# Shaping a minibinder for a bacterial PilZ domain protein

The target, a bacterial PilZ domain-containing protein: MDLQEIKRKYFRINIKGNDAFSIKVNNVPHELIEIGDTGIGIKLTSEDIFYTVEDKLPIELKAENQVYNFQGKVVHITPTGPEDFLCGIEFINVDKDTQTKWMNFVQSSREKVFKEE

The starting design, a 94-residue minibinder: SKRMTRRQMLKIAERLGELVEHYRNHGTIDEESIREVVRQLEEHNAPPEVIEAAKAIDRSGMTSLRKVYRIFLAVEKAYLAMSPEEEAADEAAQ

A model of the two together, with the target as the first chain:
């Protein structure tokens, strides 16, 4: 397992149900489940099964008071229930300023999570 | 004595991740497991700055979860500072 896999598996931030976050993928609203340094996870249902691995999709992510626009690549689609899937999306071609802002936000969010006992 | 390899440092990072997973599943982290991570950093000759950071974190008053995360950051920084070419040479020296 490489470092990014470790971070994705163990150090991801679950934000399920957090109303401060909203996302559109390919201009369609989806439920955001988790965030990480290089990507996100969204919930898909059987109605969303048209996405496939390697699809490249525009992402509009609203997090608190900021809007981020990414290009994303679907890297996995994993069953999480009978009709539910977790879709992992990796950001691609991220400019330096956006990458810095996003990584700072993710780091701040991790510190909030890891402050609690 | 031989210095900690890039692969050994990655195993430490993975172990710290397993402690976070345990916390998610059970709501606790065994403090002895954190001390064991510090001992392994010493025994394998991790970079001195990582060892000193891990010791200071372990002795601090922060929560066990925050300790694990802060030690992970120190380990990550050291891992990223090592090149894959140096890793190959280090492994051959073991």
């Amino acid at each position: 397992m490489d470092l990014q896999e470790i971070k994705r598996k163990y150090f991801r931030i679950n934000i399920k149900g957090n109303d401060a976050f909203s996302i559109k993928v390919n201009n369609v609203p989806h439920e955001l489940i988790e965030i990480g340094d290089t990507g996100i996870g969204i919930k898909l249902t059987s109605e969303d099964i048209f996405y496939t691995v390697e699809d490249k999709l525009p992402i509009e992510l609203k997090a608190e008071n900021q809007v981020y626009n990414f290009q994303g690549k679907v890297v996995h689609i994993t069953p999480t229930g009978p009709e539910d899937f977790l879709c992992g999306i990796e950001f691609i071609n991220v400019d330096k300023d956006t990458q810095t802002k996003w990584m700072n936000f993710v780091q701040s969010s991790r510190e909030k999570v890891f402050k609690e006992e | 004595s031989k210095r900690m390899t890039r692969r050994q440092m990655l195993k430490i990072a993975e172990r710290l991740g397993e402690l976070v997973e345990h916390y998610r599943n059970h709501g606790t982290i065994d403090e002895e497991s954190i001390r064991e991570v510090v001992r392994q950093l010493e025994e394998h000759n991790a970079p001195p700055e990582v060892i000193e950071a891990a010791k200071a974190i372990d002795r601090s008053g922060m929560t066990s979860l925050r300790k694990v995360y802060r030690i992970f950051l120190a380990v990550e920084k050291a891992y990223l500072a090592m090149s894959p070419e140096e890793e190959a040479a280090d492994e051959a020296a073991q």

The site joins two stretches of the target. One, near the N-terminus, includes helical Leu3, Ile6, Lys7 and Tyr10, followed by Phe11 and Arg12 in a loop. The other, near the C-terminus, includes helical Gln107, Arg110, Glu111, Phe114 and Lys115, followed by Glu117. The binder meets them mainly with its helices 1 and 4.

All structures and outcomes here are computed predictions, not measurements. Each round makes one or more changes to the working design, the best one so far, and is judged against it.

## Where helices 1 and 4 meet the target

Problem: In round 1, do Leu16→Phe, Arg24→Tyr and Glu76→Ser in the binder weaken or strengthen predicted binding?

Solution: They weaken it, and the starting design stays. Binder Leu16 only grazes target Phe11, but binder Arg24 hydrogen-bonds to the backbone of target Tyr10 and Arg12, and binder Glu76 forms a salt bridge with target Lys7. The variant cannot be placed reliably on the target. Disrupting those polar links is a plausible cause, though the changes cannot be judged separately.

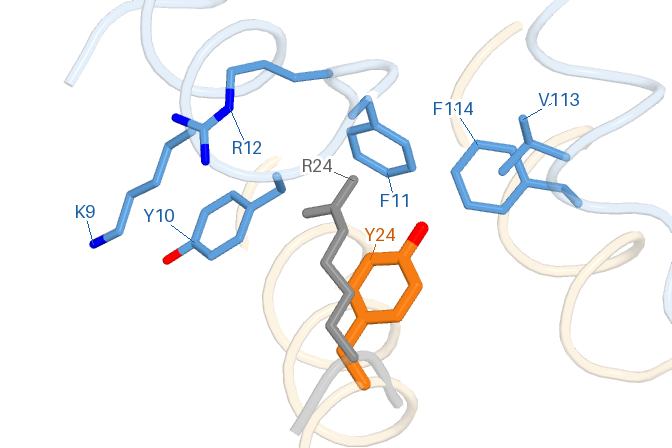
Arg24→Tyr near target Tyr10, Phe11 and Arg12, with the old side chain in gray, the new one in orange and target residues in blue. Dashes in these pictures mark polar contacts in a single prediction; only those that persist from model to model count as bonds in the text.

Problem: Is the variant with Gly17→Trp, Tyr69→Leu and Leu80→Phe a predicted improvement over the working design?

Solution: No, it is a large step backward, and it is dropped. Binder Gly17 lies just within reach of target Tyr10 and Phe11, while binder Leu80 rests on target Leu3. Binder Tyr69 packs against target Phe11, Arg110 and Phe114 and hydrogen-bonds to Gln107. No dependable binding arrangement emerges for the variant. Tryptophan may crowd the interface and leucine lacks tyrosine's ring and hydroxyl, but no single change can be blamed.

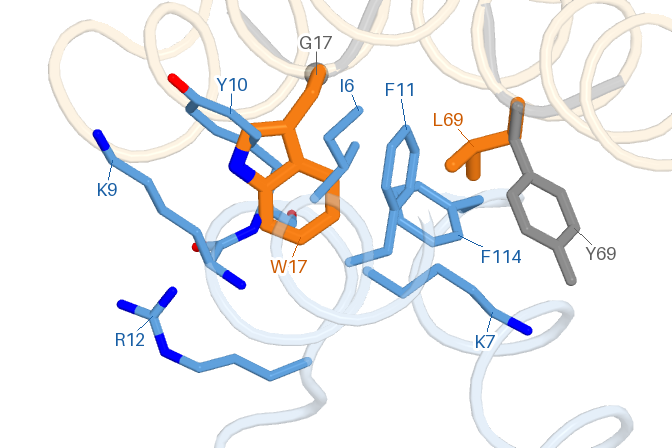
Tyr69→Leu and Gly17→Trp near target Tyr10, Phe11 and Phe114, with the variant laid onto the earlier design's pose.

Problem: Is predicted binding lower or higher after Leu10→Met?

Solution: Lower, so leucine stays. In binder helix 1, Leu10 nestles against target Asp2, Leu3 and Ile6. With methionine, the binder's position becomes uncertain. Both side chains are hydrophobic, so shape may matter here, with compact, branched leucine fitting better than a longer, more flexible chain.

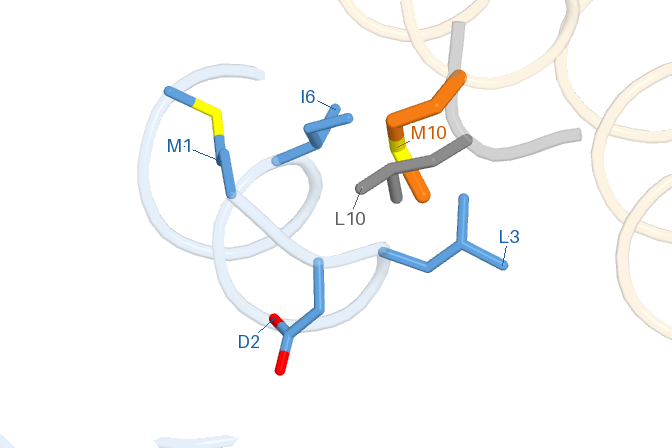
Binder Leu10→Met beside target Met1, Asp2, Leu3 and Ile6.

Problem: Are Leu16→Tyr, Glu18→Arg and Arg24→Asn likely to make the binder stickier?

Solution: No, likely less sticky, and none is kept. All lie in binder helix 1, where Leu16 brushes target Phe11, Glu18 leans on target Tyr10 and Arg24 reaches the target's backbone. The variant's contacts are too uncertain to read. Asparagine may be too short to stand in for arginine, but as in round 1, position 16 also gains a ring, so the cause remains open.

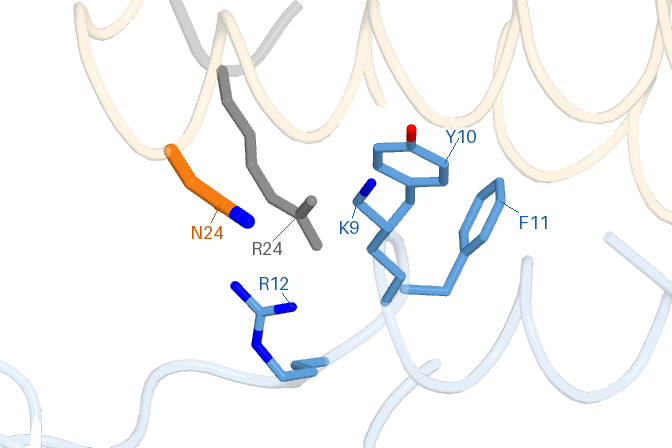
Arg24→Asn near target Lys9, Tyr10, Phe11 and Arg12.

## Helix 1 and the aromatic patch

Problem: Does Tyr23→Lys weaken or strengthen binding in the model?

Solution: It strengthens it, and this variant becomes the working design. Neither side chain at this helix 1 position holds a steady contact with the target, and neighboring binder Arg24 even loses its hydrogen bond to the backbone of target Arg12. The contacts do not explain the gain.

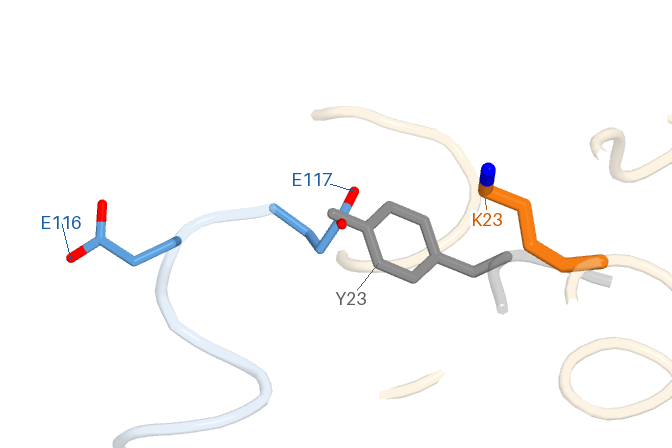
Tyr23→Lys, with target Glu116 and Glu117.

Problem: Is the Glu18→Lys variant expected to bind better than the working design?

Solution: No, it is on par, so glutamate stays. Both side chains lie against target Tyr10. Since reversing the charge makes little difference, the contact probably relies on the carbon portion of the side chain.

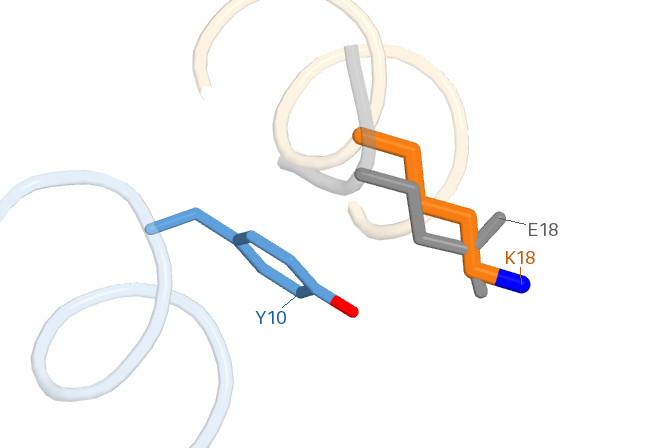
Glu18→Lys against target Tyr10.

Problem: Is modelled binding lower or higher after Glu18→Met, Val20→Leu and Phe72→Gln?

Solution: Lower, and the set is discarded. Binder Met18 still meets target Tyr10, and binder Leu20 still meets target Phe11. In helix 4, however, Phe72 spans target Leu3, Lys7 and Phe11, whereas Gln72 reaches only Phe11. Elsewhere, binder Ala13 gains contact with target Ile6, and binder Arg66 and Arg70 form salt bridges with target Glu111, without rescuing the result. Losing the ring from a largely hydrophobic patch is a likely contributor, though it is not tested alone.

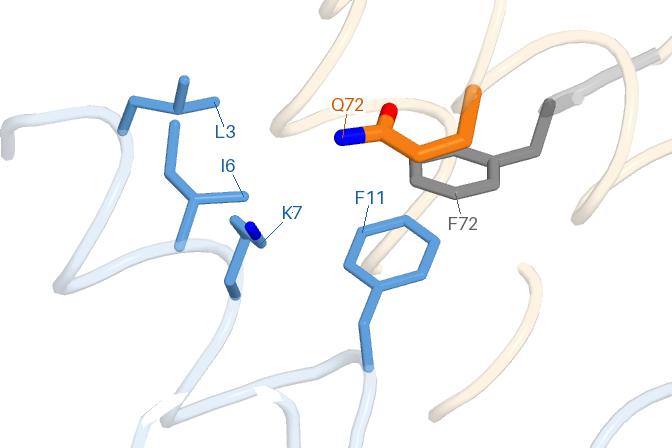
Phe72→Gln among target Leu3, Ile6, Lys7 and Phe11.

## Along helix 4

Problem: Is Leu65→Met likely to make the binder stickier?

Solution: No, predicted binding is about unchanged, and leucine stays. In the working design, binder Leu65 sits against target Glu117. Methionine keeps that contact and also reaches target Phe114, while binder Glu76 comes close to the similarly negative target Asp37. The extra packing brings no net benefit.

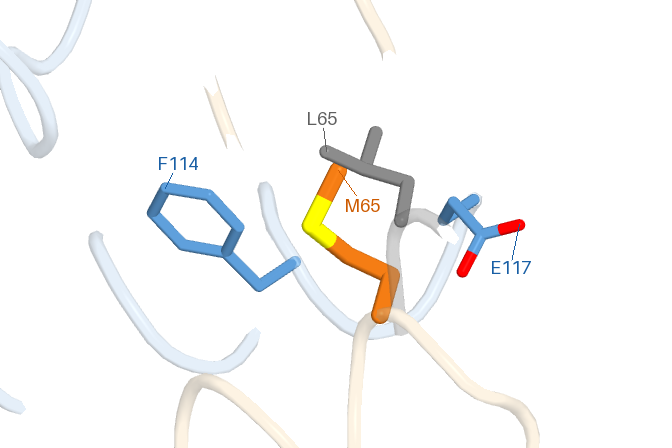
Leu65→Met beside target Phe114 and Glu117.

Problem: Does Glu76→Ile weaken or strengthen predicted binding?

Solution: It weakens it greatly, so glutamate stays. Isoleucine cannot replace the salt bridge from binder Glu76 to target Lys7, and the variant finds no reliable placement. This lone change suggests that the charge pair is an important anchor, which also fits the setback with serine among the changes of round 1.

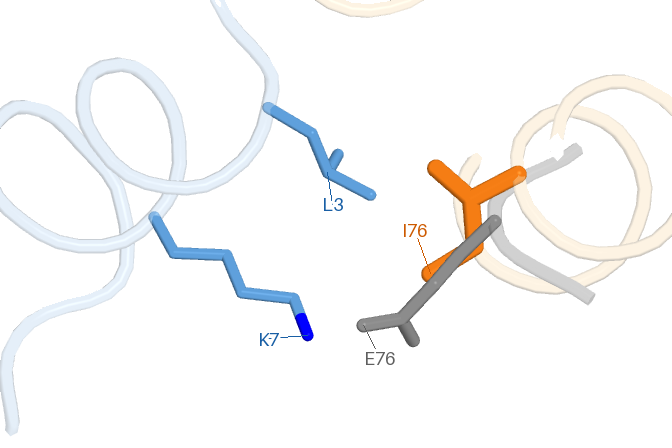
Glu76→Ile near target Leu3 and Lys7.

Problem: Is the Arg66→Lys variant a predicted improvement?

Solution: No, it is a step backward, and it is set aside. Binder Arg66 lies against target Glu117, while lysine only skims target Phe114 and Lys115. The charge is the same, so the loss may come from giving up arginine's broad, flat end, which offers more surface for packing.

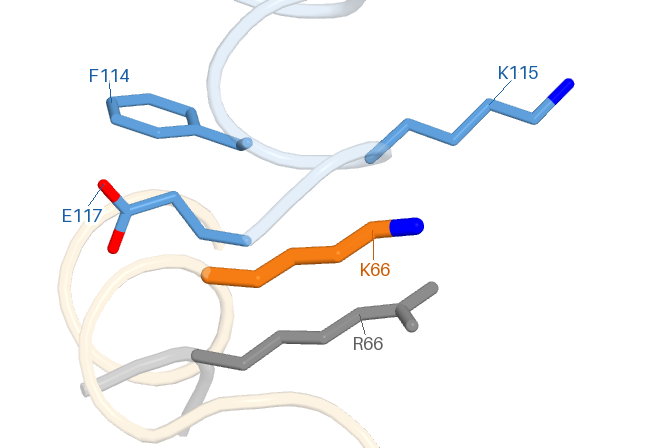
Arg66→Lys near target Phe114, Lys115 and Glu117.

Problem: Is computed binding lower or higher after Leu65→Asn?

Solution: Neither; it is essentially the same, and leucine remains. Like methionine, asparagine keeps the contact with target Glu117 and adds target Phe114. With a polar side chain doing as well as hydrophobic ones, binder position 65 looks tolerant.

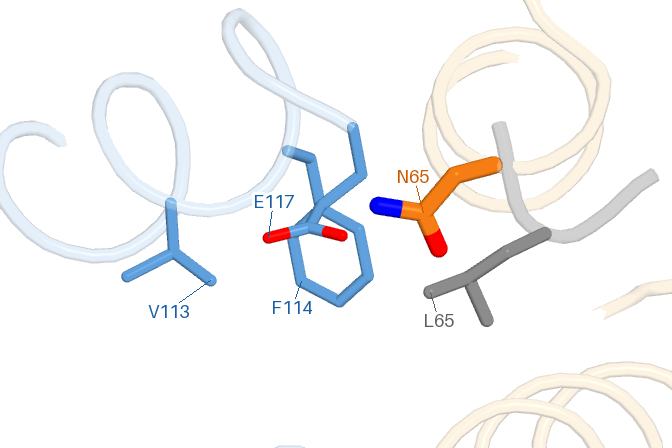
Leu65→Asn beside target Val113, Phe114 and Glu117.

## The rim and the surface beyond it

Problem: Is Met82→Arg likely to make the binder stickier?

Solution: Yes, likely stickier, and it joins the working design. Position 82 sits in the binder loop after helix 4, and neither side chain makes lasting contact with the target. Binder Glu76 also ends up near target Asp37, a pairing of like charges that should not help. Any benefit is presumably indirect, since the contacts do not account for it.

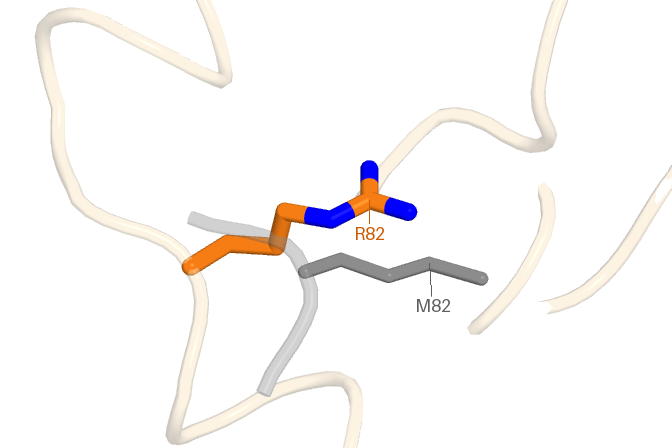
Met82→Arg, with no target residue close enough to be drawn.

Problem: Does His26→Tyr weaken or strengthen predicted binding?

Solution: Neither; it holds steady, and histidine stays. Neither ring at this position in binder helix 1 consistently touches the target, which fits the lack of an effect.

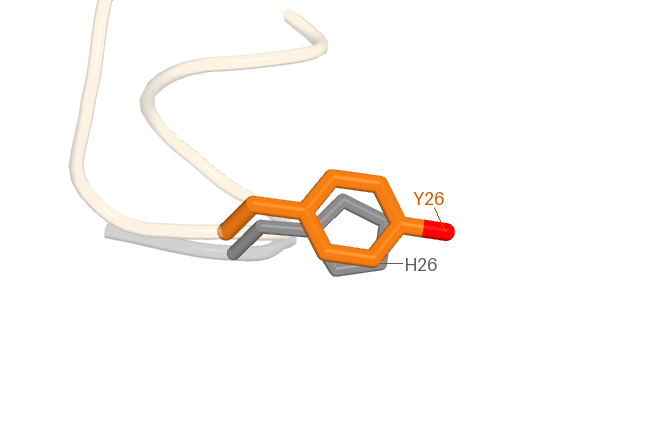
His26→Tyr, with no target residue near enough to show.

Problem: Is the variant with Glu52→Arg, Arg66→Tyr and Glu85→Ala a predicted improvement?

Solution: Yes, a large one, and all are carried forward. Binder positions 52 and 85, in helices 3 and 5, have no steady target contact before or after. In the working design going into this round, binder Arg66 presses against target Lys115, putting positive charges together. Tyr66 keeps that packing without the repulsion, and also packs against and hydrogen-bonds to target Glu111. That is the most visible explanation, but the other changes also shift the binder's charge, so the credit belongs to the set.

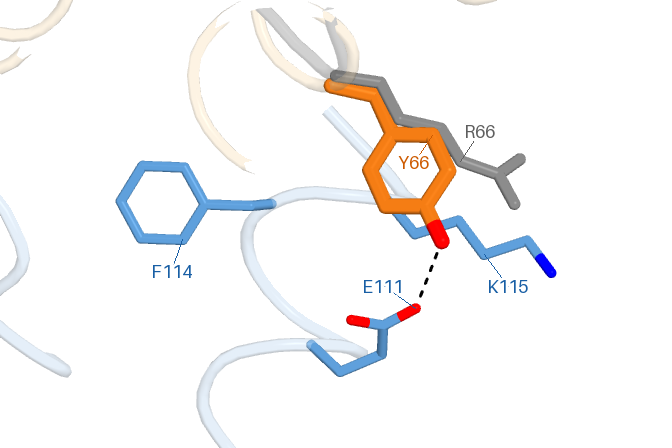
Arg66→Tyr beside target Glu111, Phe114 and Lys115.

## Around target Tyr10

Problem: Is predicted binding lower or higher after Gly17→Ala?

Solution: Lower, so glycine stays. Binder Gly17 makes only glancing contact with target Tyr10 and Phe11, whereas alanine presses on Tyr10. Binder Leu10, Val68 and Glu76 gain packing on target Ile6, Phe11 and Lys7, respectively, but binder Arg24 and Leu80 lose theirs on target Arg12 and Leu3. Even a methyl group seems to shift how the binder sits, consistent with the setback when tryptophan is among the changes in round 2.

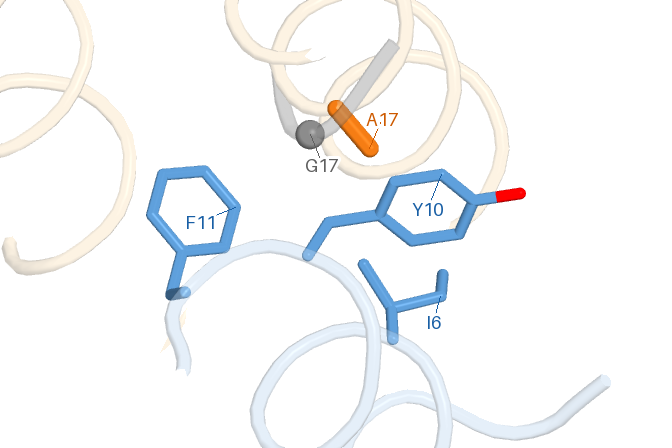
Gly17→Ala near target Ile6, Tyr10 and Phe11.

Problem: Is Glu18→Trp likely to make the binder stickier?

Solution: No, it is expected to bind about as well, and glutamate stays. Tryptophan preserves the packing on target Tyr10 and adds a hydrogen bond to it, with no clear payoff. As with lysine, this position seems to accept quite different chemistry.

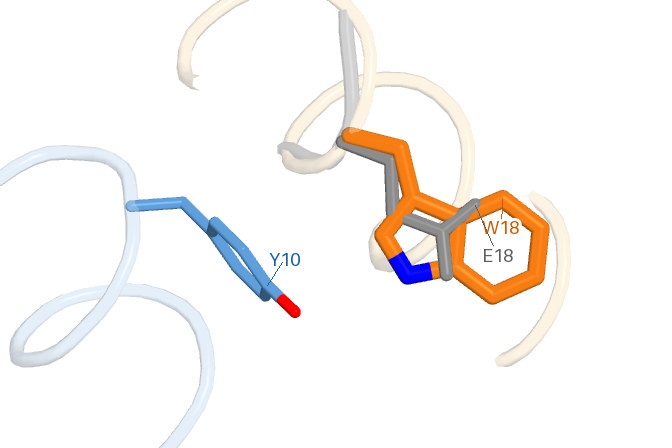
Glu18→Trp against target Tyr10.

## The whole interface

The best design comes from round 14 and carries Tyr23→Lys, Glu52→Arg, Arg66→Tyr, Met82→Arg and Glu85→Ala. It is predicted to bind far better than the starting design, and its interface is modelled with confidence.

Its sequence: SKRMTRRQMLKIAERLGELVEHKRNHGTIDEESIREVVRQLEEHNAPPEVIRAAKAIDRSGMTSLYKVYRIFLAVEKAYLARSPAEEAADEAAQ

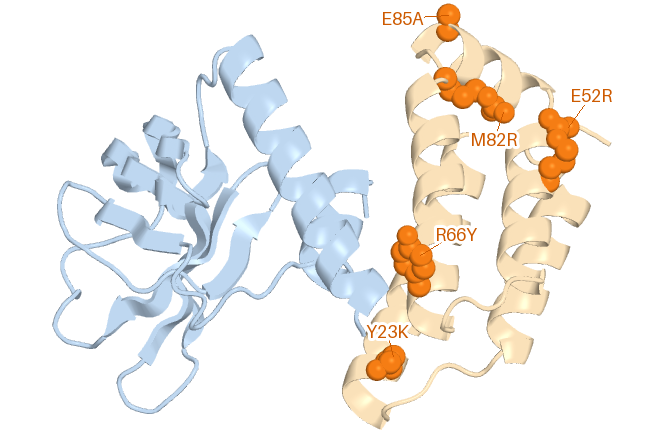
The final complex, with the target in pale blue, the binder in pale orange and side chains that differ from the start as orange spheres.

The predictions favor a hydrophobic center around target Phe11, covered by binder Val20, Tyr69 and Phe72, with Val20 and Tyr69 also reaching target Phe114. Binder Leu10, Phe72, Tyr79 and Leu80 gather around target Leu3. Single changes support leucine at binder position 10, glycine at 17 and especially glutamate at 76, opposite target Lys7.

Tyrosine at binder position 66, against target Glu111 and Lys115, looks favorable, as do the rings at 69 and 72 and the arginine at 24 that bonds to the target's backbone. All of that evidence comes from combined changes. Binder positions 18, 26 and 65 tolerate the substitutions tried alone, while Lys23 and Arg82 help for reasons the contacts do not reveal.

The predictions argue against adding bulk at binder position 17, removing the acid at 76 or stripping the central aromatic rings. They also disfavor methionine at 10 and lysine at 66, mild as those swaps look.